Scientist: The starting design is a 79-residue minibinder against a DUF3806 domain-containing protein from Ectothiorhodospiraceae.

The target is: MEQKTIEFLAGQAHAEQVRITAELDAALRELDTEMSELAEVLRVEHIGPGVGMRDMQAEHVFRLAVRHHVWNVTEEGWGLKVCDGLPNGSLRPMWPIYGVARLRKQQLIQALPEFFVGLADAVRDAGKDETPAGRRVLSIAAAFA

The binder is: SEEEEEARATTDARNAIKEIKAMGGQESYMERMTQDYTILDLRVAIRETEEAIKTANSKDLPILKNLLAFLRKKLAAAQ

Computed backbone of the complex, before any changes:
């Protein structure tokens, strides 16, 4: 993922309103690809802050998570996914970040700075911050700050 | 262009249908998700929901029929 793509996403994450465009979706696909590569190498789990419609009766809380996701028998692996919290406290992987509805993209993009702070902390806690992949995560997190 | 807006609206509609099916199709959820829909967005969402109904399983069918009714009502109010 090019530095300009990271800066574009970081700019969107700090905007008052996030505009969903083809350019934004392309940037989210690049983020998904790189996070899958980094997550596979690092194998460091991080579950991000909840986003949702808590101010509504039918509250659903979604989270970005980097972990080993198991979708079904044929779909599993490390990567960044949008997850739904289940009543038993587990997380159900749902979609890549580019594959969610417009409202959810807006919420999750605005949550990216906090997500990357937490991921960077998890990388440090695992002792992996001096690896090439760990340095890349820290660099991405710094761009979102 | 009009083709790019149609493609964007189609992608948005398909993603919204997937989310509504997964989350159970409550009306308050549908209202929130469609709050900023234009007439183009509504027409595309209706078309995509009609297509999804053609292949829906028994769990999803009632959800999609409710969504279709919701979207048609919203389009009628917007015209």
């Amino acid at each position: 993922m090019e530095q300009k793509t990271i800066e574009f996403l970081a700019g969107q994450a700090h905007a008052e309103q996030v505009r969903i465009t083809a350019e934004l979706d392309a940037a989210l696909r690049e983020l998904d690809t790189e996070m899958s590569e980094l997550a596979e190498v690092l194998r460091v789990e991080h579950i991000g802050p909840g986003v949702g419609m808590r101010d509504m009766q039918a509250e659903h809380v979604f989270r970005l998570a980097v972990r080993h996701h198991v979708w079904n028998v044929t779909e599993e692996g490390w990567g960044l996914k949008v997850c739904d919290g289940l009543p038993n406290g587990s997380l159900r992987p749902m979609w890549p970040i580019y594959g969610v509805a417009r409202l959810r993209k807006q919420q999750l993009i605005q949550a990216l700075p906090e997500f990357f702070v937490g991921l960077a902390d998890a990388v440090r806690d695992a002792g992996k911050d001096e690896t090439p992949a760990g340095r890349r995560v820290l660099s991405i997190a710094a761009a979102f700050a | 262009s009009e083709e790019e807006e149609e493609a964007r609206a189609t992608t948005d509609a398909r993603n919204a249908i997937k989310e509504i099916k997964a989350m159970g199709g409550q009306e308050s959820y549908m209202e929130r998700m469609t709050q900023d829909y234009t007439i183009l967005d509504l027409r595309v969402a209706i078309r995509e929901t009609e297509e999804a109904i053609k292949t829906a399983n028994s769990k999803d069918l009632p959800i999609l029929k409710n969504l279709l009714a919701f979207l048609r009502k919203k389009l009628a109010a917007a015209q």

How does it sit?

Colleague: Every structure and binding outcome here comes from prediction, with no measurement behind it. The binder's first helix lies along a target loop, where binder N15 and E19 hydrogen-bond to the backbone. Binder A22 rests against target W95, and binder M23 against target H60 and F62. The second helix covers target M53 and L103, while the binder's D12, D36 and D41 form salt bridges with target R102.

Scientist: What happens with Q26->G and Y37->E in the binder?

Colleague: The model finds this variant far less likely to bind. Binder Y37 lies against target R102, while Q26 has no stable partner, and after the swaps no reliable pose emerges. Losing the aromatic ring or loosening the loop with glycine could each be responsible.

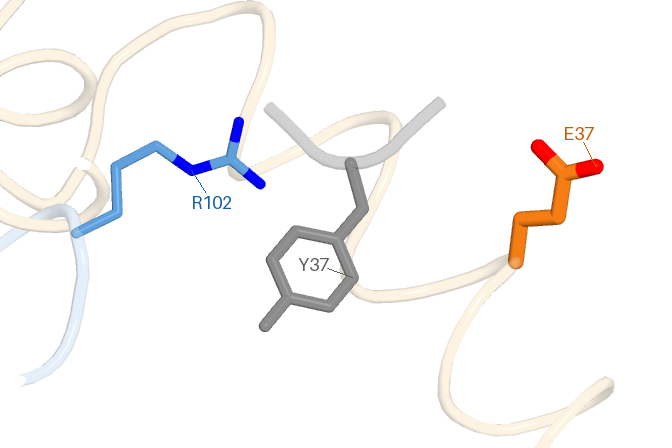
Y37->E beside target R102, with the old side chain gray, the new one orange and the target blue. Dashes in these pictures mark polar contacts in a single prediction; a bond that most other predictions lack is treated as absent in the text.

Scientist: And E19->A with Y29->I?

Colleague: Binding is predicted to be much less likely. Binder E19 touches target W95, hydrogen-bonds to the target's A101 backbone and pairs with its R104, which binder Y29 also hydrogen-bonds. Neither new side chain can make those polar links, which may be why the placement becomes uncertain.

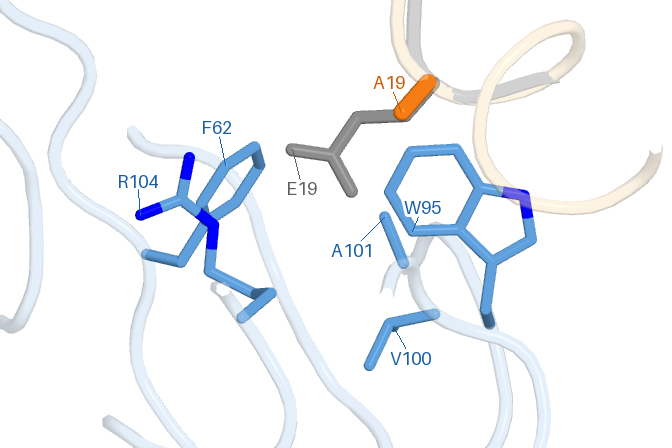
E19->A with target W95, A101 and R104.

Scientist: How about K18->Y and R32->E?

Colleague: That pair is less likely to bind, by the model. Binder K18 grazes target W95 and G99, and binder R32 leans on target M53 and L103. The variant has no dependable pose. Both swaps remove positive charge, but their effects cannot be separated.

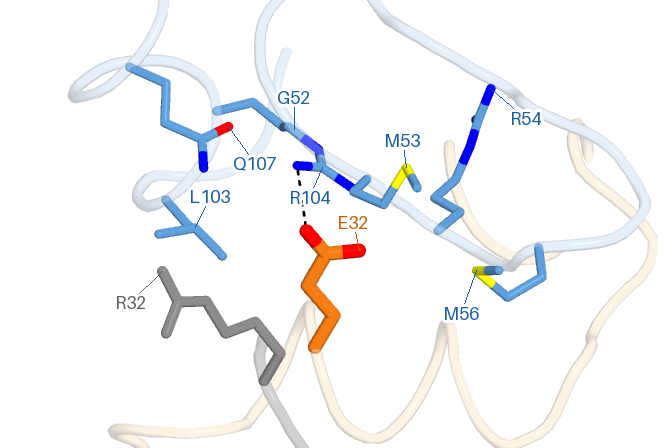
R32->E near target M53 and L103.

Scientist: What do R8->K and N15->F do?

Colleague: They make predicted binding far less likely. Lysine keeps the positive charge that binder R8 holds near target R102. Phenylalanine cannot replace binder N15's hydrogen bond to the target's V100 backbone, so I suspect it more for the unsettled pose.

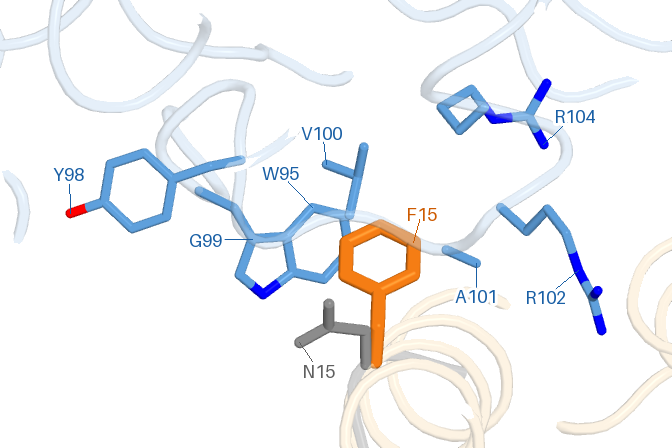
N15->F beside target G99 and V100.

Scientist: Suppose Q26->I comes with R32->Y.

Colleague: The modelled chance of binding drops sharply. A rigid ring replaces the flexible binder arginine lying on target M53 and L103, and no convincing complex forms. The ring may fit poorly, though the loop swap could matter as much.

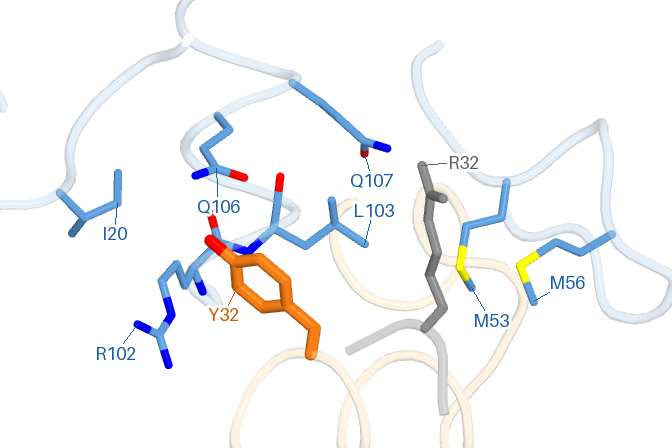
R32->Y near target M53 and L103.

Scientist: What about Q26->L alone?

Colleague: It is far less likely to bind, according to the model. Binder Q26 has no lasting target contact, so contacts do not explain why the pose becomes unreliable. It does caution against blaming only Y37->E or R32->Y in the earlier pairs.

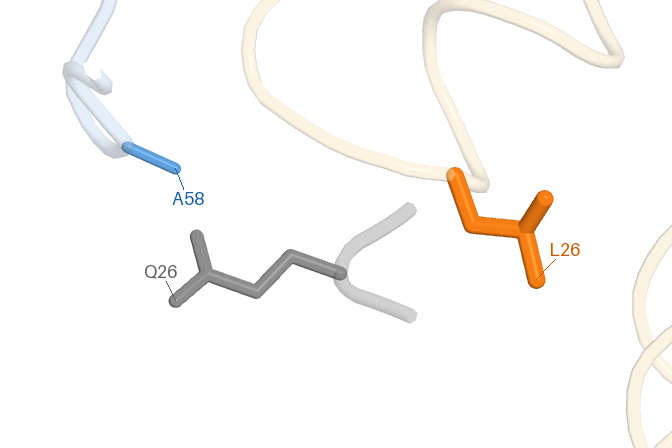
Q26->L near target A58.

Scientist: How does A22->S with Y29->K fare?

Colleague: It comes out about as likely to bind in the model, so the start remains the incumbent. Binder S22 only brushes target M94 and W95. Binder K29 skims target M56, giving up the tyrosine's contacts with target M53 and R104. Elsewhere, binder R8 gains contact with target T21, and binder D36 loses its salt bridge. The tyrosine looks dispensable, which points toward E19->A as the earlier problem.

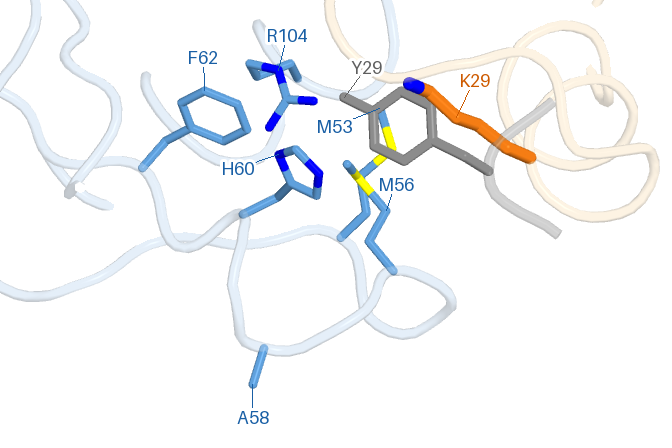
Y29->K among target M53, M56 and R104.

Scientist: And N15->Y by itself?

Colleague: The prediction makes binding much less likely. Binder N15 nestles against target G99 and V100, and with tyrosine there is no trustworthy pose. A small amide probably suits this close approach to backbone better than a bulky ring.

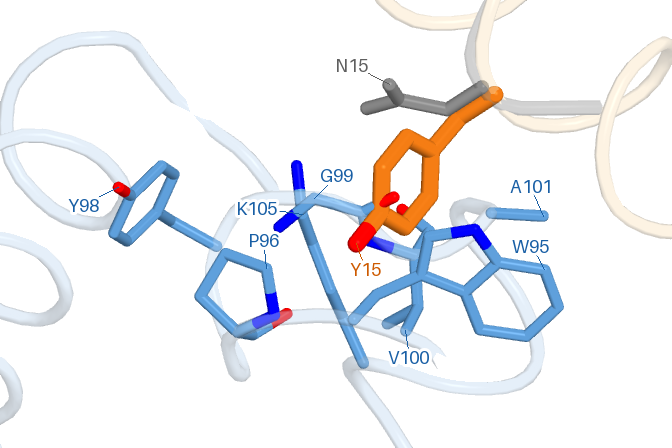
N15->Y beside target G99 and V100.

Scientist: What comes of Q26->P and M33->L?

Colleague: The model rates the variant less likely to bind. The binder sits differently: its M33 only grazes target A101, whereas L33 lies on target L91, R92 and P93. Binder position 26 still has no steady partner. Proline might redirect the loop, but neither swap is isolated.

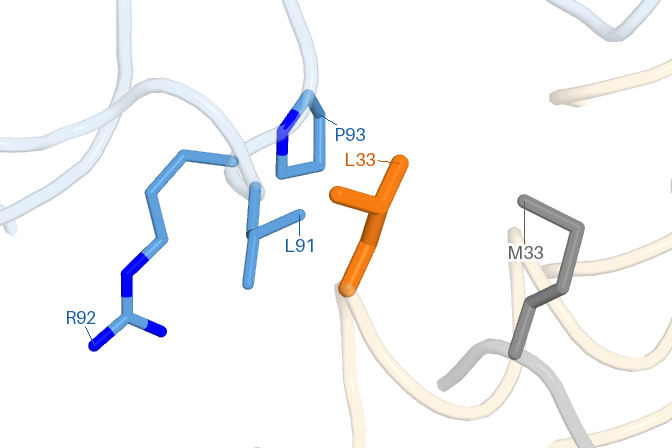
M33->L with target L91, R92 and P93.

Scientist: What if M33->L is paired with Y29->M?

Colleague: This variant is more likely to bind, by the model, and becomes the incumbent. Binder L33 now rests on target M53, previously the tyrosine's partner, while binder M29 hardly reaches target R104. Binder A22 eases off target W95, and binder R32 off target L103. Leucine may cover the methionine more favorably, though the gain belongs to the pair.

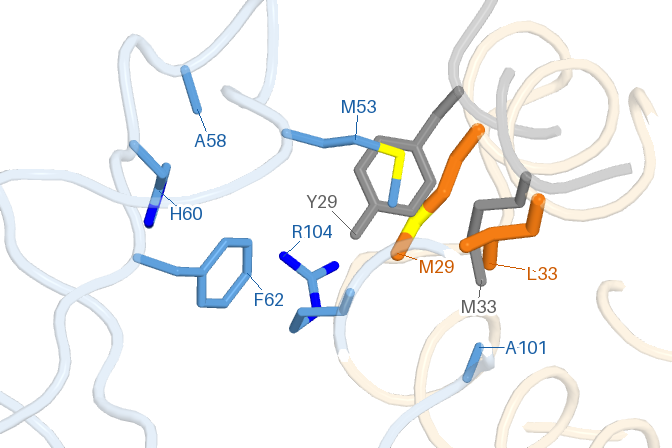
Y29->M and M33->L around target M53, A101 and R104.

Scientist: With those kept, what about E19->K and A22->M?

Colleague: Computed binding becomes far less likely. Lysine puts a positive charge where binder E19 pairs with target R104, and methionine adds bulk near target M94 and W95. Repulsion, crowding or both could account for the lack of a clear pose.

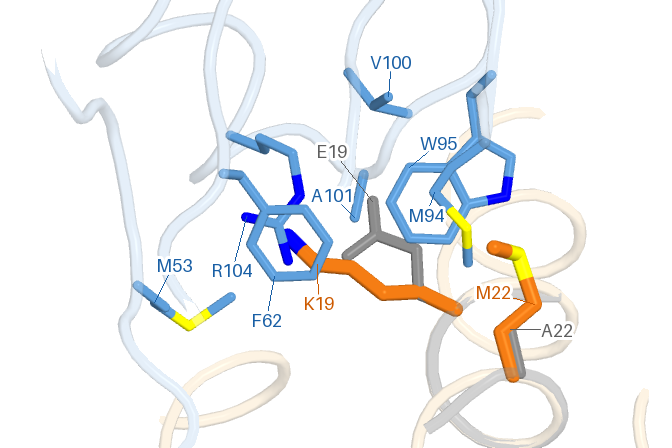
E19->K and A22->M near target M94, W95 and R104.

Scientist: How does N15->R compare?

Colleague: It is much less likely to bind than the incumbent, the model says. The fit against target G99 and V100 gives way to an uncertain placement. Arginine can donate hydrogen bonds, so polarity alone seems insufficient, and asparagine's short reach probably matters.

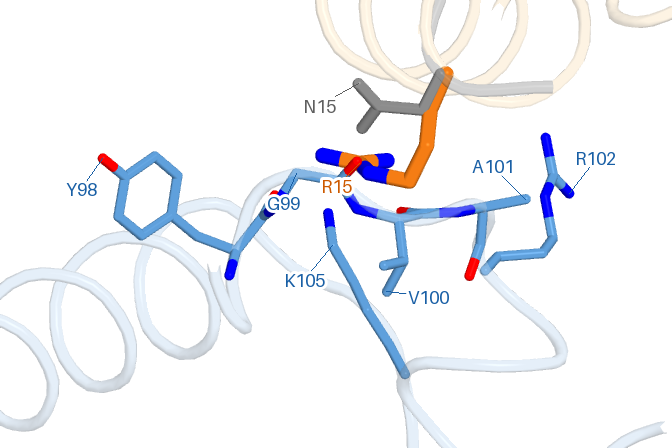
N15->R beside target G99 and V100.

Scientist: And R8->M together with N15->F?

Colleague: The predicted likelihood of binding falls steeply. Binder R8 has only a glancing contact with target I20 and T21, while binder N15 holds the target's V100 backbone. No firm pose results, as with every replacement of that asparagine so far, so this says little about the methionine.

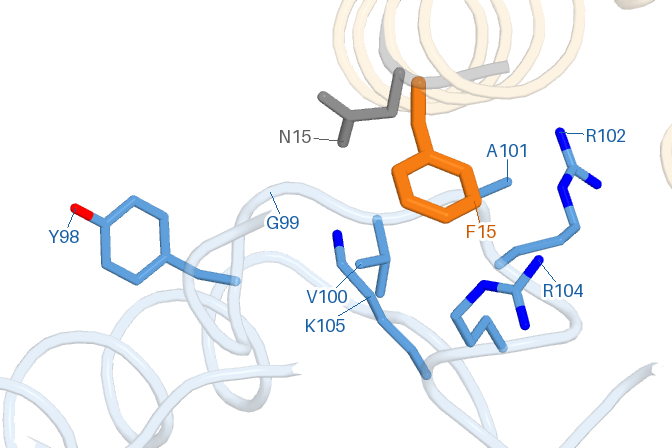
N15->F with target G99, V100 and A101.

Scientist: What does E19->F do?

Colleague: It leaves the binder far less likely to bind in the model. A ring could in principle lie against target W95, but it offers nothing like glutamate's bonds to target A101 and R104, and the binder finds no definite position. Hydrophobic contact apparently cannot substitute for them.

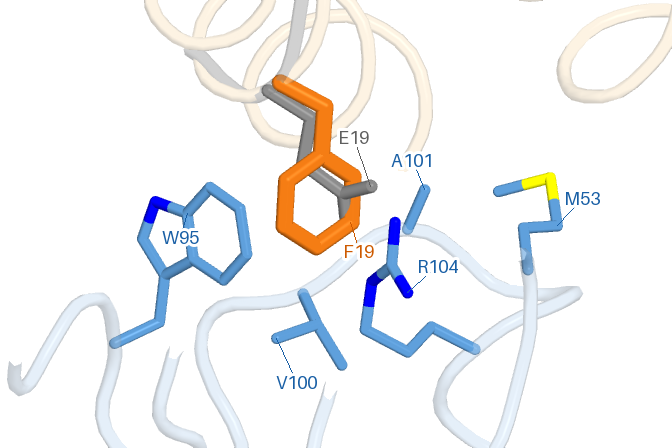
E19->F among target W95, A101 and R104.

Scientist: What about D12->N?

Colleague: By the model, binding is much less likely. Binder D12 lies against target R102, hydrogen-bonding to its backbone and pairing with its charge. Asparagine has nearly the same shape yet yields no secure pose, suggesting that the carboxylate matters as a charge, a hydrogen-bond acceptor or both.

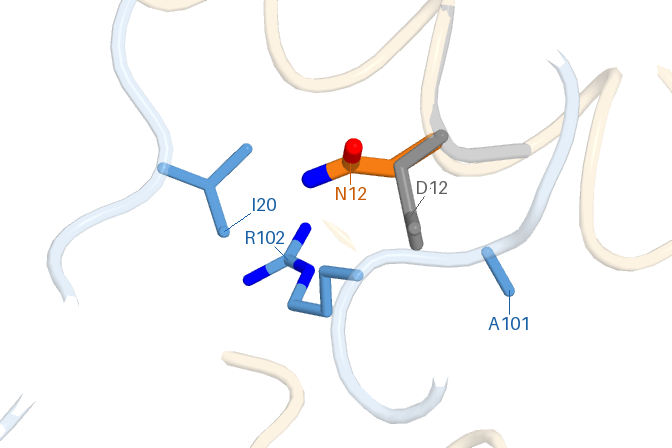
D12->N beside target R102.

Scientist: And E19->Q with M23->V?

Colleague: This variant is predicted to be far less likely to bind. Glutamine removes the charge facing target R104, and valine is shorter than binder M23, which reaches target D55, H60 and F62. Either loss might explain why the complex is left undefined.

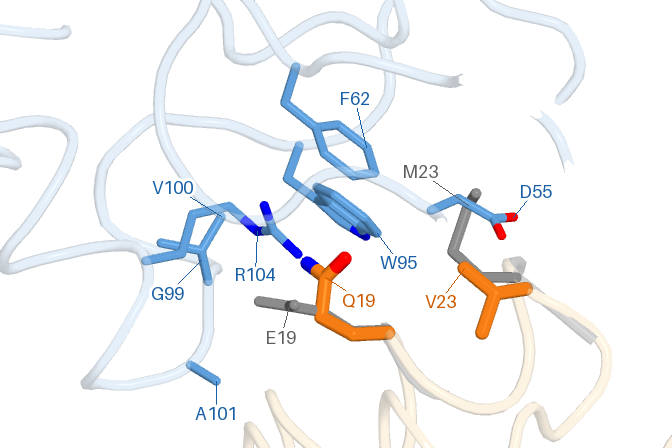
E19->Q and M23->V with target D55, F62, W95 and R104.

Scientist: How do R8->F and R32->A turn out?

Colleague: Binding is more likely, by the model, and both swaps pass into the new incumbent. Binder F8 settles onto target I20 and T21, which the arginine only skims. Binder A32 gives up target M53 and just brushes target L103, which binder L33 now covers. Binder A22 also regains target W95. A nonpolar residue plausibly suits the target's I20 patch, but either swap could be helping.

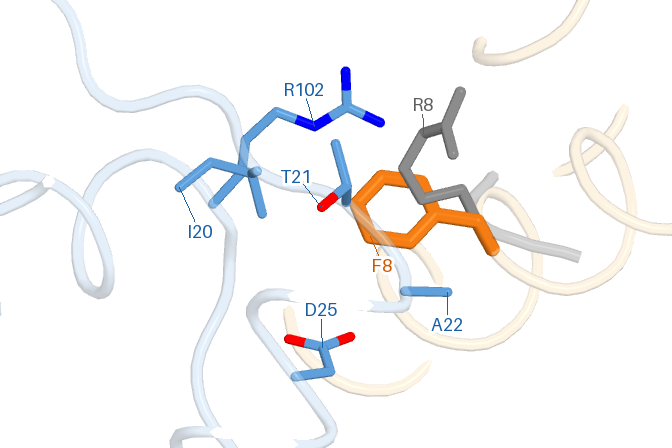
R8->F near target I20 and T21.

Scientist: From there, what about F8->M?

Colleague: The model judges it more likely to bind, making it the incumbent. Binder M8 keeps target I20 and T21 and also reaches the target's A22, perhaps because a flexible chain follows that surface better than a ring. Binder D12 loses its salt bridge to target R102 but keeps the backbone hydrogen bond, hinting that this is its more important role.

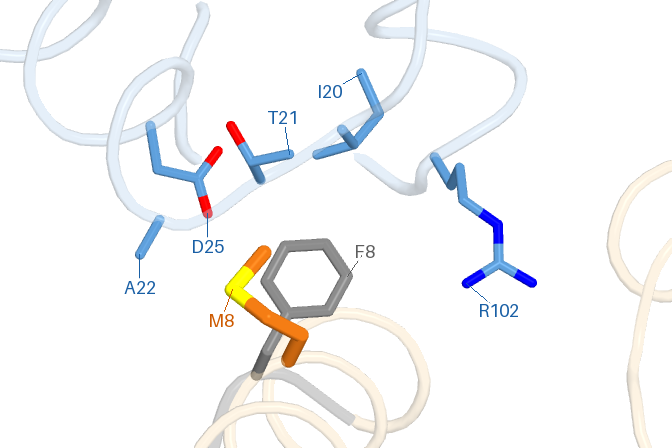
F8->M with target I20, T21 and A22.

Scientist: Which design ranks highest overall?

Colleague: The one carrying R8->M, Y29->M, R32->A and M33->L relative to the start: SEEEEEAMATTDARNAIKEIKAMGGQESMMEALTQDYTILDLRVAIRETEEAIKTANSKDLPILKNLLAFLRKKLAAAQ

It is far more likely to bind than the starting design, by the model, and its interface is predicted with confidence.

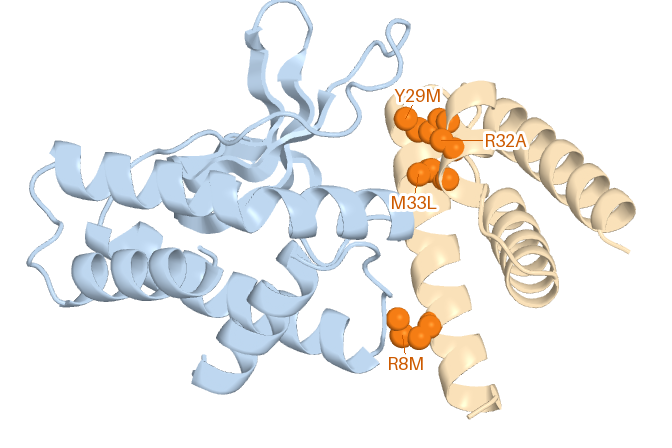
The whole final complex, with the target pale blue, the binder pale orange and side chains that differ from the start as orange spheres.

Scientist: So what does this target want from a binder?

Colleague: The predictions favor precise polar contacts along the target's backbone from V100 to R102. On the binder, that means aspartate at 12, asparagine at 15 and glutamate at 19, which also pairs with target R104. Each has a single swap that makes predicted binding far less likely. In the final model, binder K18 also hydrogen-bonds to the target's G99 backbone, and binder D36, Y37 and D41 surround target R102, though no variant isolates their contributions.

Around that core, the predictions favor nonpolar binder side chains: methionine at 8 against target I20 through A22, and leucine at 33 against target A101 and L103, accompanied by methionine at 29 and alanine at 32. Those last three are supported only by paired swaps. Binder A22 stays on target W95, and binder M23 on target H60, F62, D84 and M94.

They disfavor bulky or long residues at binder position 15 and removing the carboxylate at 12 or 19. They also favor leaving binder Q26 alone, since every variant that changes it fares worse, even though it has no steady contact with the target.